Engineer: The target is an IS116/IS110/IS902 family transposase from Alistipes, possibly just one domain of it: MEMTRALRALAKADRFREPQRLIMSVPGFGQTTGMAFLSEICDITRFRNAEQLAAYIGMIPMCHSSGEKDGTGDITVRKHAVMRCNLIEAAWVAIRQDPAMNLFYTEQCKRMPKSKAIVKVARKLVNRLYFVLKHQTEYVNSVVS

The starting design is a 69-residue minibinder: DEDEAELALLEEIVEEAYELLRDERAKVIEAIRSGSPDAGEKLRDYRRHLKYYNRFLEAYQEDKAAREQ

Structure prediction before any mutation:
């Protein structure tokens, strides 16, 4: 069925078009990083809330086994490692581009080393990423006016 | 408790990054030896992940040492 194959390919392209545009509005998410992230999560609706997404990526503090962070179990260990690294690198971009993220980072650095502070920034960035994808709205810098 | 969870998270980041680097090192060496056209990209990714690993290893070691005082 030639027509069916063509329709399925078109439907797949349409499914990712808007999420890809949206994720590229997030600091540190370009075309390559955005596509890699979307290919792993597929559909944001699989996560009930931002905390579930954060657990899937491995950005929440754990008081128990790391097995609970893997969520669905359909991501490889290597892909998970790269995804966590990419998100933390995006947090470094976020503190340079978003004044609210920079302020949060500098306040955390008063009480902890930079590497611990950036993990907390990455956790906030996951919440913003979840909002962007779930509510289909572009990332906006949180500037107090 | 929150402090134990934060140390465990740092440890997990370090362990995951170490395993990633070990896997990538073999692949980078082979790509260079074989003249693969993506050897440069693989090497850049490896160096990026190595920097990430070293940052979190240092943070983990410092946090652990501080708790022992």
């Amino acid at each position: 069925m030639e027509m069916t194959r063509a329709l399925r390919a078109l439907a797949k392209a349409d499914r990712f078009r808007e999420p890809q545009r949206l994720i590229m509005s997030v600091p540190g998410f370009g075309q390559t990083t955005g596509m890699a992230f979307l290919s792993e999560i597929c559909d944001i609706t699989r996560f009930r809330n931002a905390e579930q997404l954060a657990a899937y990526i491995g950005m929440i503090p754990m008081c128990h086994s790391s097995g609970e962070k893997d969520g669905t179990g359909d991501i490889t260990v290597r892909k998970h490692a790269v995804m966590r690294c990419n998100l933390i690198e995006a947090a470094w971009v976020a503190i340079r581009q978003d004044p609210a993220m920079n302020l949060f980072y500098t306040e955390q650095c008063k009480r902890m080393p930079k590497s611990k502070a950036i993990v907390k920034v990455a956790r906030k960035l996951v919440n913003r990423l979840y909002f962007v994808l779930k509510h289909q709205t572009e990332y906006v810098n949180s500037v107090v006016s | 408790d929150e402090d134990e969870a934060e140390l465990a998270l740092l440890e997990e980041i370090v362990e995951e990054a170490y395993e990633l680097l070990r896997d990538e090192r073999a692949k980078v060496i082979e790509a260079i030896r074989s003249g693969s056209p993506d050897a440069g990209e693989k090497l850049r990714d490896y160096r990026r992940h190595l920097k990430y690993y070293n940052r979190f290893l240092e943070a983990y070691q410092e946090d652990k040492a501080a708790r022992e005082q």

Where does it sit?

Analyst: Its two helices lie across a mostly helical site. The first runs past the target's K116, P61, R84, A81 and R78, while the second faces the target's C85, I88, E89, W92, S115 and V119. Every structure and outcome here is a computed prediction, with no laboratory measurement behind it.

Engineer: The first round is F56H/A59P. The binder's F56 rests against the target's I88, S115 and V119, and its A59 grazes S115. What happens?

Analyst: Predicted binding is much weaker, and no reliable pose emerges. Histidine is more polar than phenylalanine and proline disrupts helices, so either could be responsible. The starting design remains the running best.

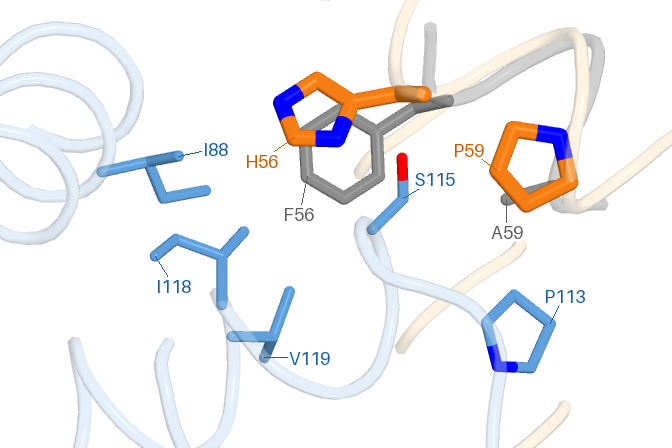
F56H/A59P overlaid on the earlier pose near the target's I88, S115 and V119, with old side chains gray, new ones orange and target residues blue. Here and below, any dashes link polar atoms that lie close in one sampled model; the description keeps to bonds found in a majority of the models.

Engineer: And R48W/D63E? R48 forms a salt bridge with the target's E89 and a hydrogen bond with N86, while D63 pairs with the target's K116.

Analyst: That is a far poorer predicted binder, with no dependable placement. Tryptophan cannot replace arginine's charge, a plausible cost, though the longer acid at 63 may also matter.

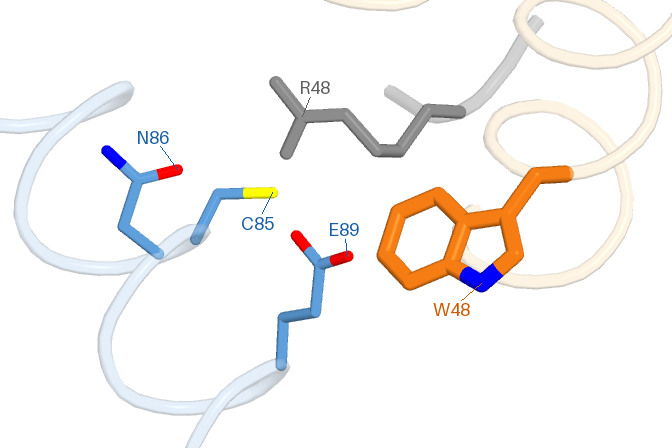
R48W beside the target's C85, N86 and E89.

Engineer: Next is L10I/R55K. L10 lies against the target's K116, and R55 against its W92.

Analyst: Predicted binding is stronger, and this becomes the running best. I10 touches the target's S115 and V119 as well as K116, while K55 stays on W92. The pose shifts: the binder's D3 now pairs with K116, its E6 trades salt bridges to K116 and K120 for one to R123, and its E16 loses a hydrogen bond to H80. Branched isoleucine may fit this patch better, but the two substitutions aren't separated.

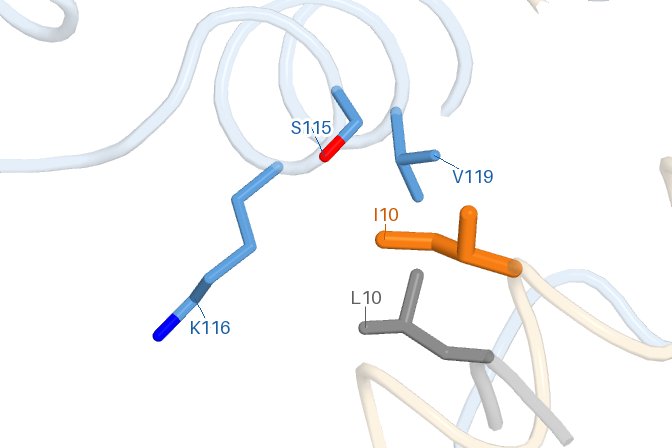
L10I with the target's S115, K116 and V119.

Engineer: On that background, what about E6Q/A59I? E6 leans on the target's K116 and pairs with R123, and A59 sits against its K114 and S115.

Analyst: The variant is a much poorer predicted binder. Q6 touches the target's P61 and K116 but loses the salt bridge. I59 reaches W92, while the binder's Y52 loses V93. Both the missing charge and the added bulk are plausible causes.

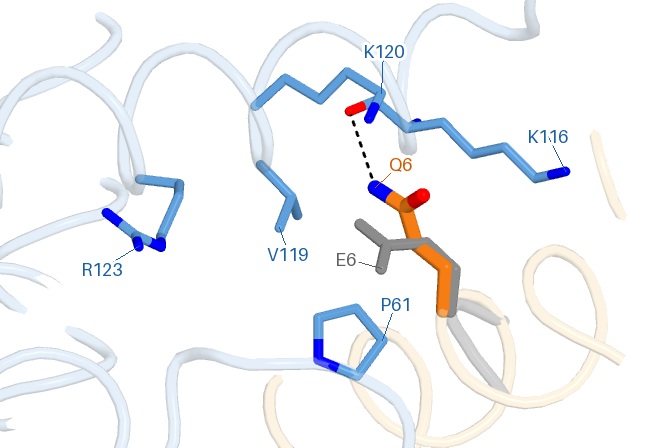
E6Q among the target's P61, K116, K120 and R123.

Engineer: Then F56Y/A59G. F56 now contacts the target's I88, S115, I118 and V119, with A59 still against K114 and S115.

Analyst: Predicted binding falls sharply, and the pose is uncertain. Tyrosine may push a hydroxyl into a largely nonpolar patch, and glycine both removes a packing methyl group and tends to loosen helices.

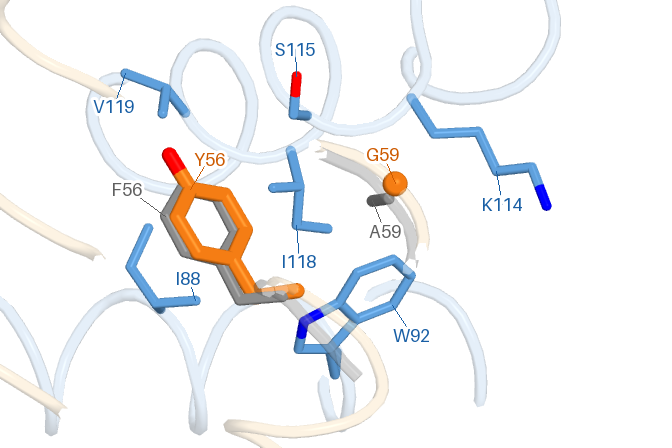
F56Y/A59G facing the target's I88, K114, S115, I118 and V119.

Engineer: How does A17L/D63I fare? A17 only brushes the target's C85. Since the shift, D63 touches the target's P113 and hydrogen-bonds to S115.

Analyst: It is far weaker in predicted binding and has no convincing pose. Isoleucine's side chain cannot make that hydrogen bond, and leucine might crowd position 17.

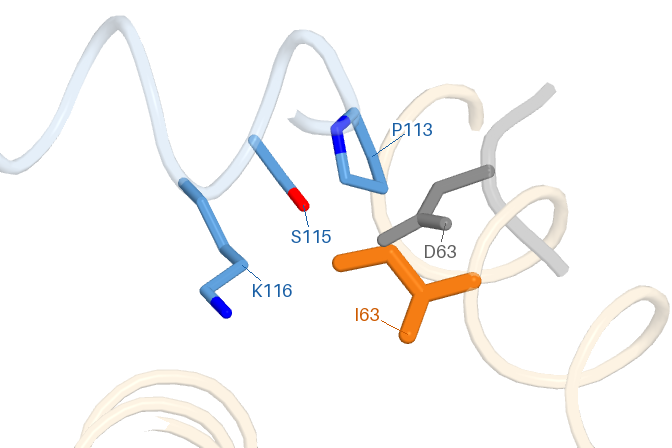
D63I near the target's P113, S115 and K116.

Engineer: Now K27R/D63H. K27 has no lasting contact with the target, and D63 has those same contacts with P113 and S115.

Analyst: This is a better predicted binder and takes over as the running best. H63 keeps both contacts and adds packing against the target's K116, while R27 still finds no steady partner. That suggests histidine helps by combining a hydrogen bond with a broad ring, although it isn't tested alone.

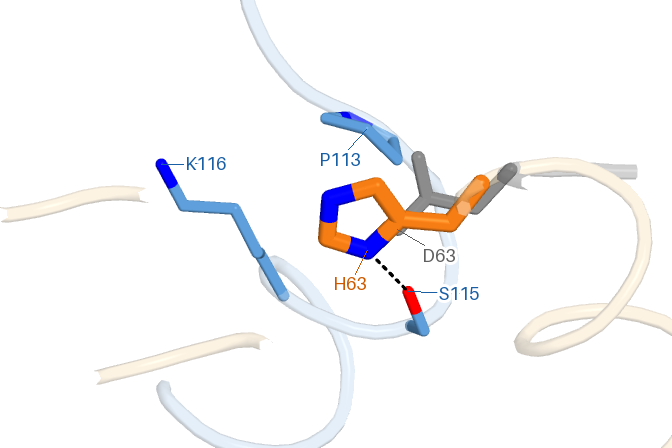
D63H against the target's P113, S115 and K116.

Engineer: What follows from E24A/H63L? E24 makes no steady target contact, whereas H63 touches the target's P113 and K116 and bonds to S115.

Analyst: Predicted binding is much weaker, with no trustworthy pose. Leucine offers bulk without a polar group, so the lost hydrogen bond is a reasonable suspect, though E24A could contribute.

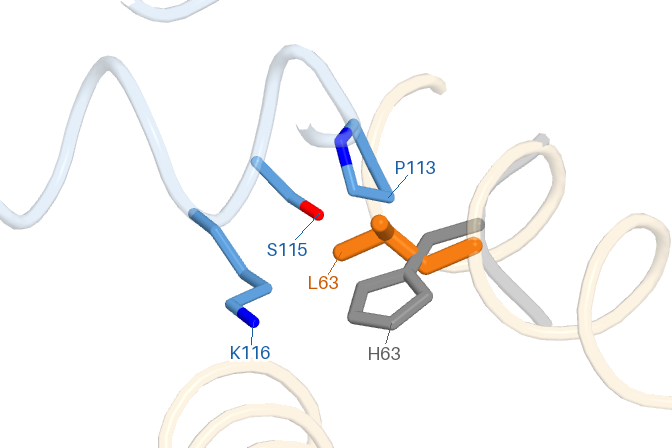
H63L overlaid on the earlier pose by the target's P113, S115 and K116.

Engineer: Consider D1S/A17G. D1, at the binder's tip, has no regular partner, and A17 grazes the target's C85.

Analyst: Predicted binding is about the same, so the running best stays. S1 remains free and G17 still skims C85, though the binder's I10 loses the target's V119. Neither original side chain seems to contribute much.

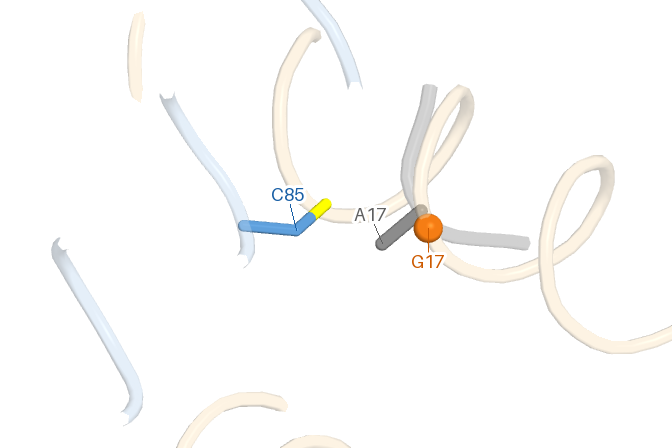
A17G next to the target's C85.

Engineer: E6Q/A59I comes up again, now with H63 present. E6 touches the target's P61 and K116 and pairs with R123, and A59 meets K114 and S115.

Analyst: Again it is a far poorer predicted binder, this time without a settled pose. The same two explanations, lost charge and extra bulk, remain entangled.

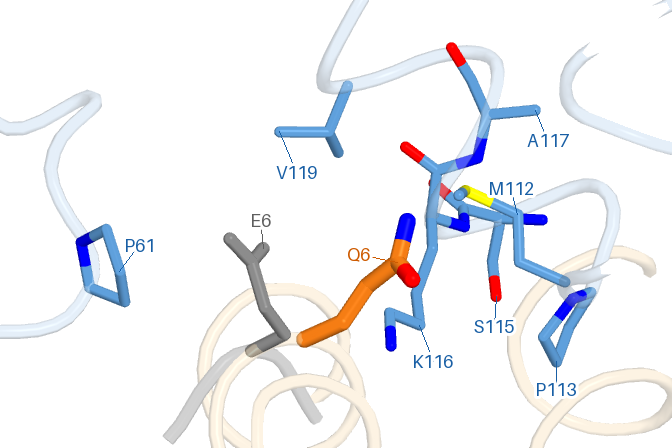
E6Q overlaid on the earlier pose near the target's P61, K116 and V119.

Engineer: What about L9Y/H63P? L9 rests on the target's M59 and P61, and H63 on its P113, S115 and K116.

Analyst: Predicted binding drops a long way. Y9 keeps its neighbors and adds a hydrogen bond to the backbone of the target's G58, and the binder's E62 pairs with K114. But P63 has no steady contact, and I10 loses V119. Proline probably costs more than those additions return, so tyrosine's own effect is unclear.

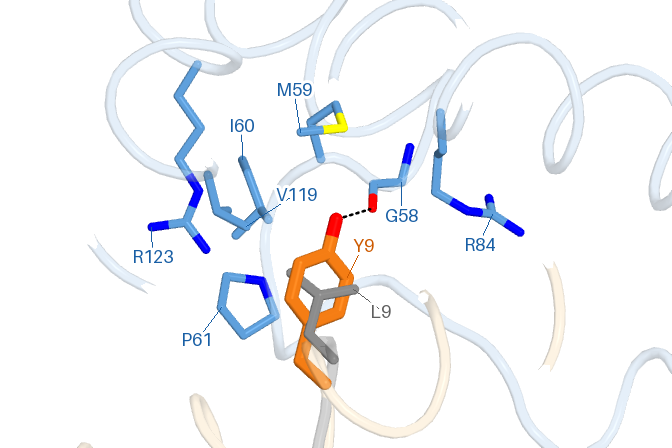
L9Y beside the target's G58, M59, I60 and P61.

Engineer: And E16Y/E41D? E16 touches the target's A81 and forms a salt bridge with R84, while E41 has no stable target contact.

Analyst: There is little change in predicted binding, and the pair isn't kept. Y16 lies on the target's A81, V82 and C85, and D41 stays uninvolved. The binder's I13 and L20 also reach C85, though L9 loses P61 and L20 loses A81. New packing may offset the missing salt bridge.

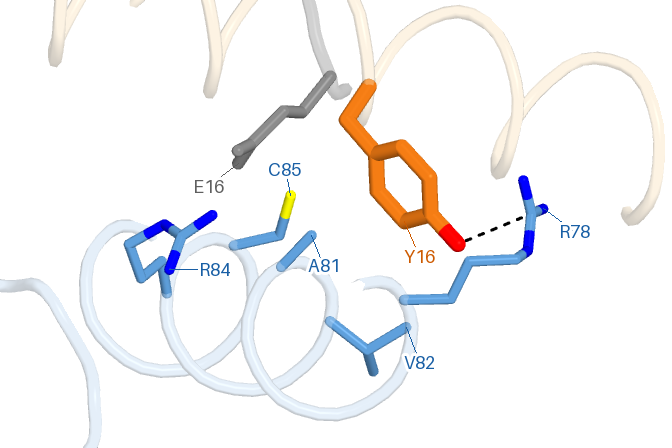
E16Y with the target's A81, V82, R84 and C85.

Engineer: Next comes E24I/H63V. E24 has no consistent target partner, and H63 meets the target's P113, S115 and K116.

Analyst: The result is a much poorer predicted binder. I24 gains no partner, and V63 retains only P113. The binder's H49 picks up a hydrogen bond to the target's E89, but the losses at 63 likely outweigh it, consistent with the other nonpolar replacements there.

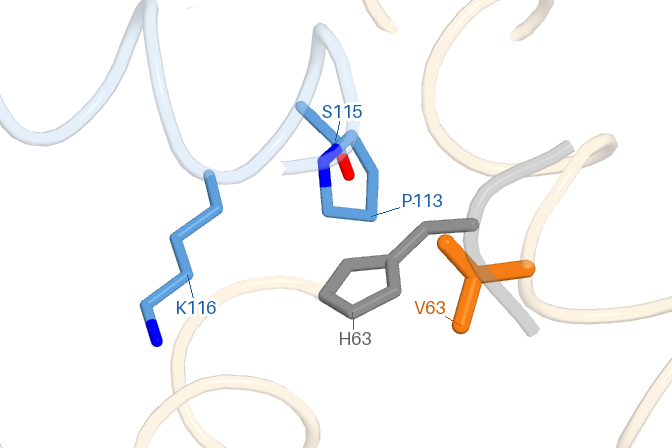
H63V near the target's P113, S115 and K116.

Engineer: How about E16D/A59R? E16 contacts the target's A81 and R84, and A59 its K114 and S115.

Analyst: Predicted binding is far weaker, and no firm pose appears. Arginine would bring bulk and positive charge beside the target's K114, while aspartate shortens the reach toward R84. This round can't distinguish them.

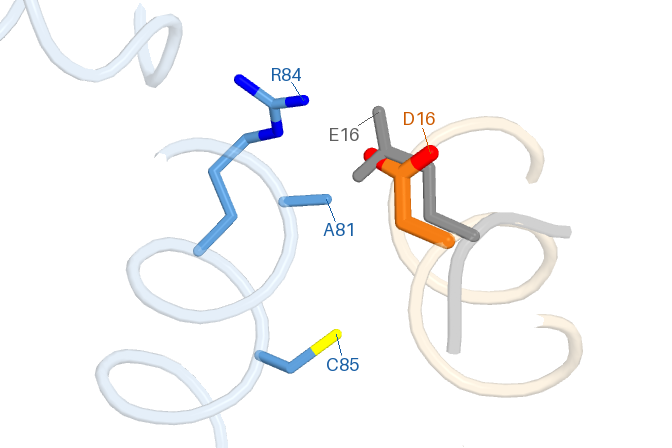
E16D overlaid on the earlier pose by the target's A81, R84 and C85.

Engineer: Then A5E/R27E. A5 just skims the target's P61, and R27 has no steady contact.

Analyst: Predicted binding holds roughly level, leaving the running best in place. E5 settles against P61, and E27 remains unengaged. Tolerating a charge reversal at 27 supports the idea that histidine drove the gain from K27R/D63H.

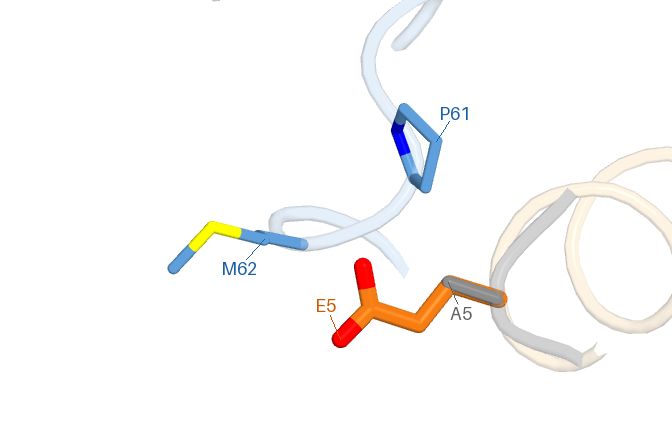
A5E beside the target's P61 and M62.

Engineer: What does L20I/A59Q do? L20 covers the target's A81 and V82, and A59 lies against its K114 and S115.

Analyst: It gives a far poorer predicted binder whose placement is unresolved. Glutamine may be too large for position 59, though isoleucine's different branching could also disturb the fit at 20.

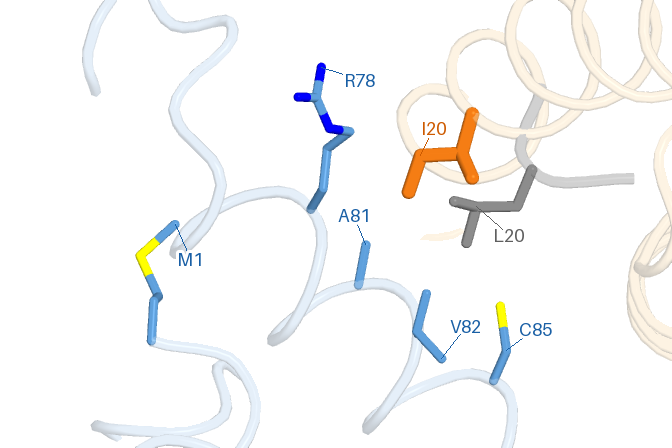
L20I near the target's R78, A81, V82 and C85.

Engineer: Now E16D/E41M, where E16 touches the target's A81 and pairs with R84, and E41 has no regular contact.

Analyst: Predicted binding is essentially unchanged, and the running best stands. D16 preserves both interactions, and M41 finds no partner. Since aspartate is tolerated here, A59R is the likelier cause of the loss with E16D/A59R.

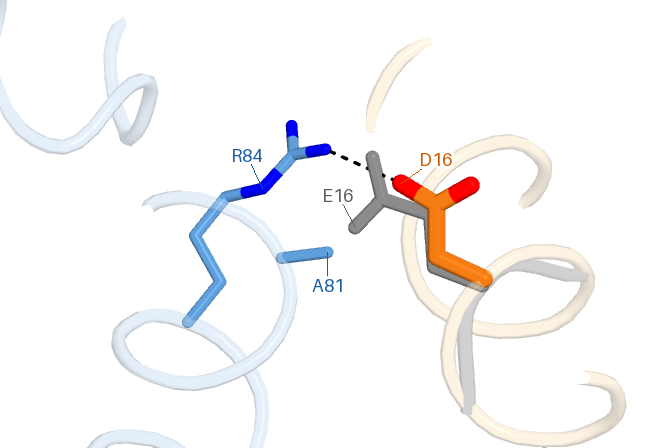
E16D with the target's A81 and R84.

Engineer: And I10T/Y52M? I10 sits against the target's S115, K116 and V119, and Y52 spans its E89, W92 and V93.

Analyst: Predicted binding is much weaker. T10 only grazes S115 and V119, M52 loses V93, and the binder's H63 slips off K116. Both substitutions appear to thin the packing, so neither takes the blame alone.

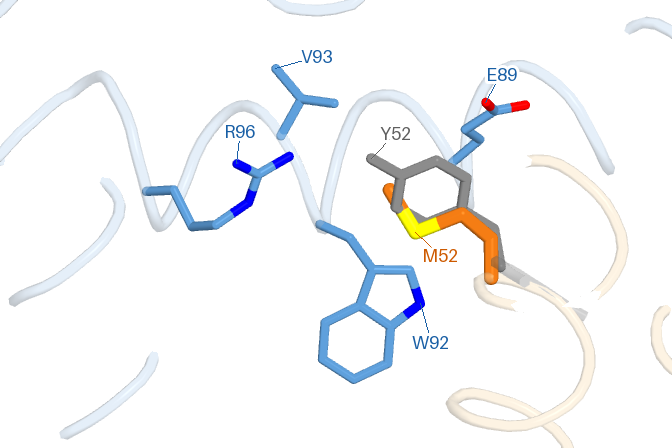
Y52M facing the target's E89, W92, V93 and R96.

Engineer: Which design comes out best overall?

Analyst: The one carrying L10I/K27R/R55K/D63H. It is a far better predicted binder than the start, with a confidently modelled interface: DEDEAELALIEEIVEEAYELLRDERARVIEAIRSGSPDAGEKLRDYRRHLKYYNKFLEAYQEHKAAREQ

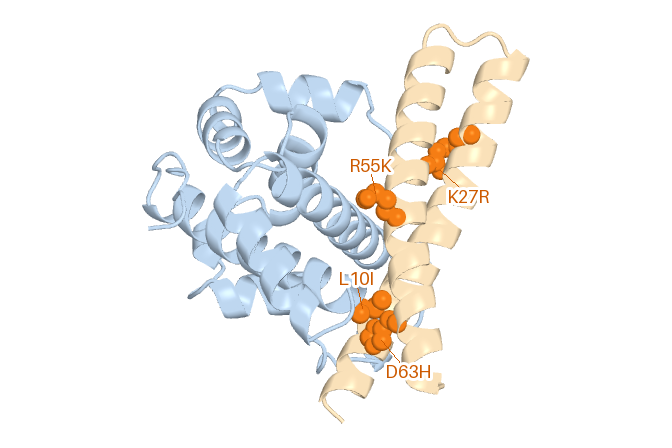
The whole final complex, with the target pale blue, the binder pale orange and side chains that differ from the start as orange spheres.

Engineer: So what does this target want from a binder?

Analyst: The predictions favor close packing around the target's P113 to V119 stretch. On the binder, that means isoleucine at 10, phenylalanine at 56, a small alanine at 59, and histidine at 63, which both packs and hydrogen-bonds to S115. The binder's Y52 and K55 cover the target's W92, while L9 and L20 supply nonpolar contacts near its P61 and V82.

Around that packing, the favored design matches charges: the binder's D3, E6, E12, E16 and D23 pair with the target's K116, R123, K69, R84 and R78, and the binder's R48 with the target's E89. Binder position 16 also accepts aspartate or tyrosine, and 1, 5, 27 and 41 look permissive.

The predictions argue against proline in the second helix, nonpolar side chains at 63, more polar rings at 56, and replacing alanine at 59. Variants that remove the charge at 6 or 48, or shrink 10 and 52, also fare poorly. Because every substitution comes paired with another, these preferences are inferences, best supported by the recurring patterns at 59 and 63.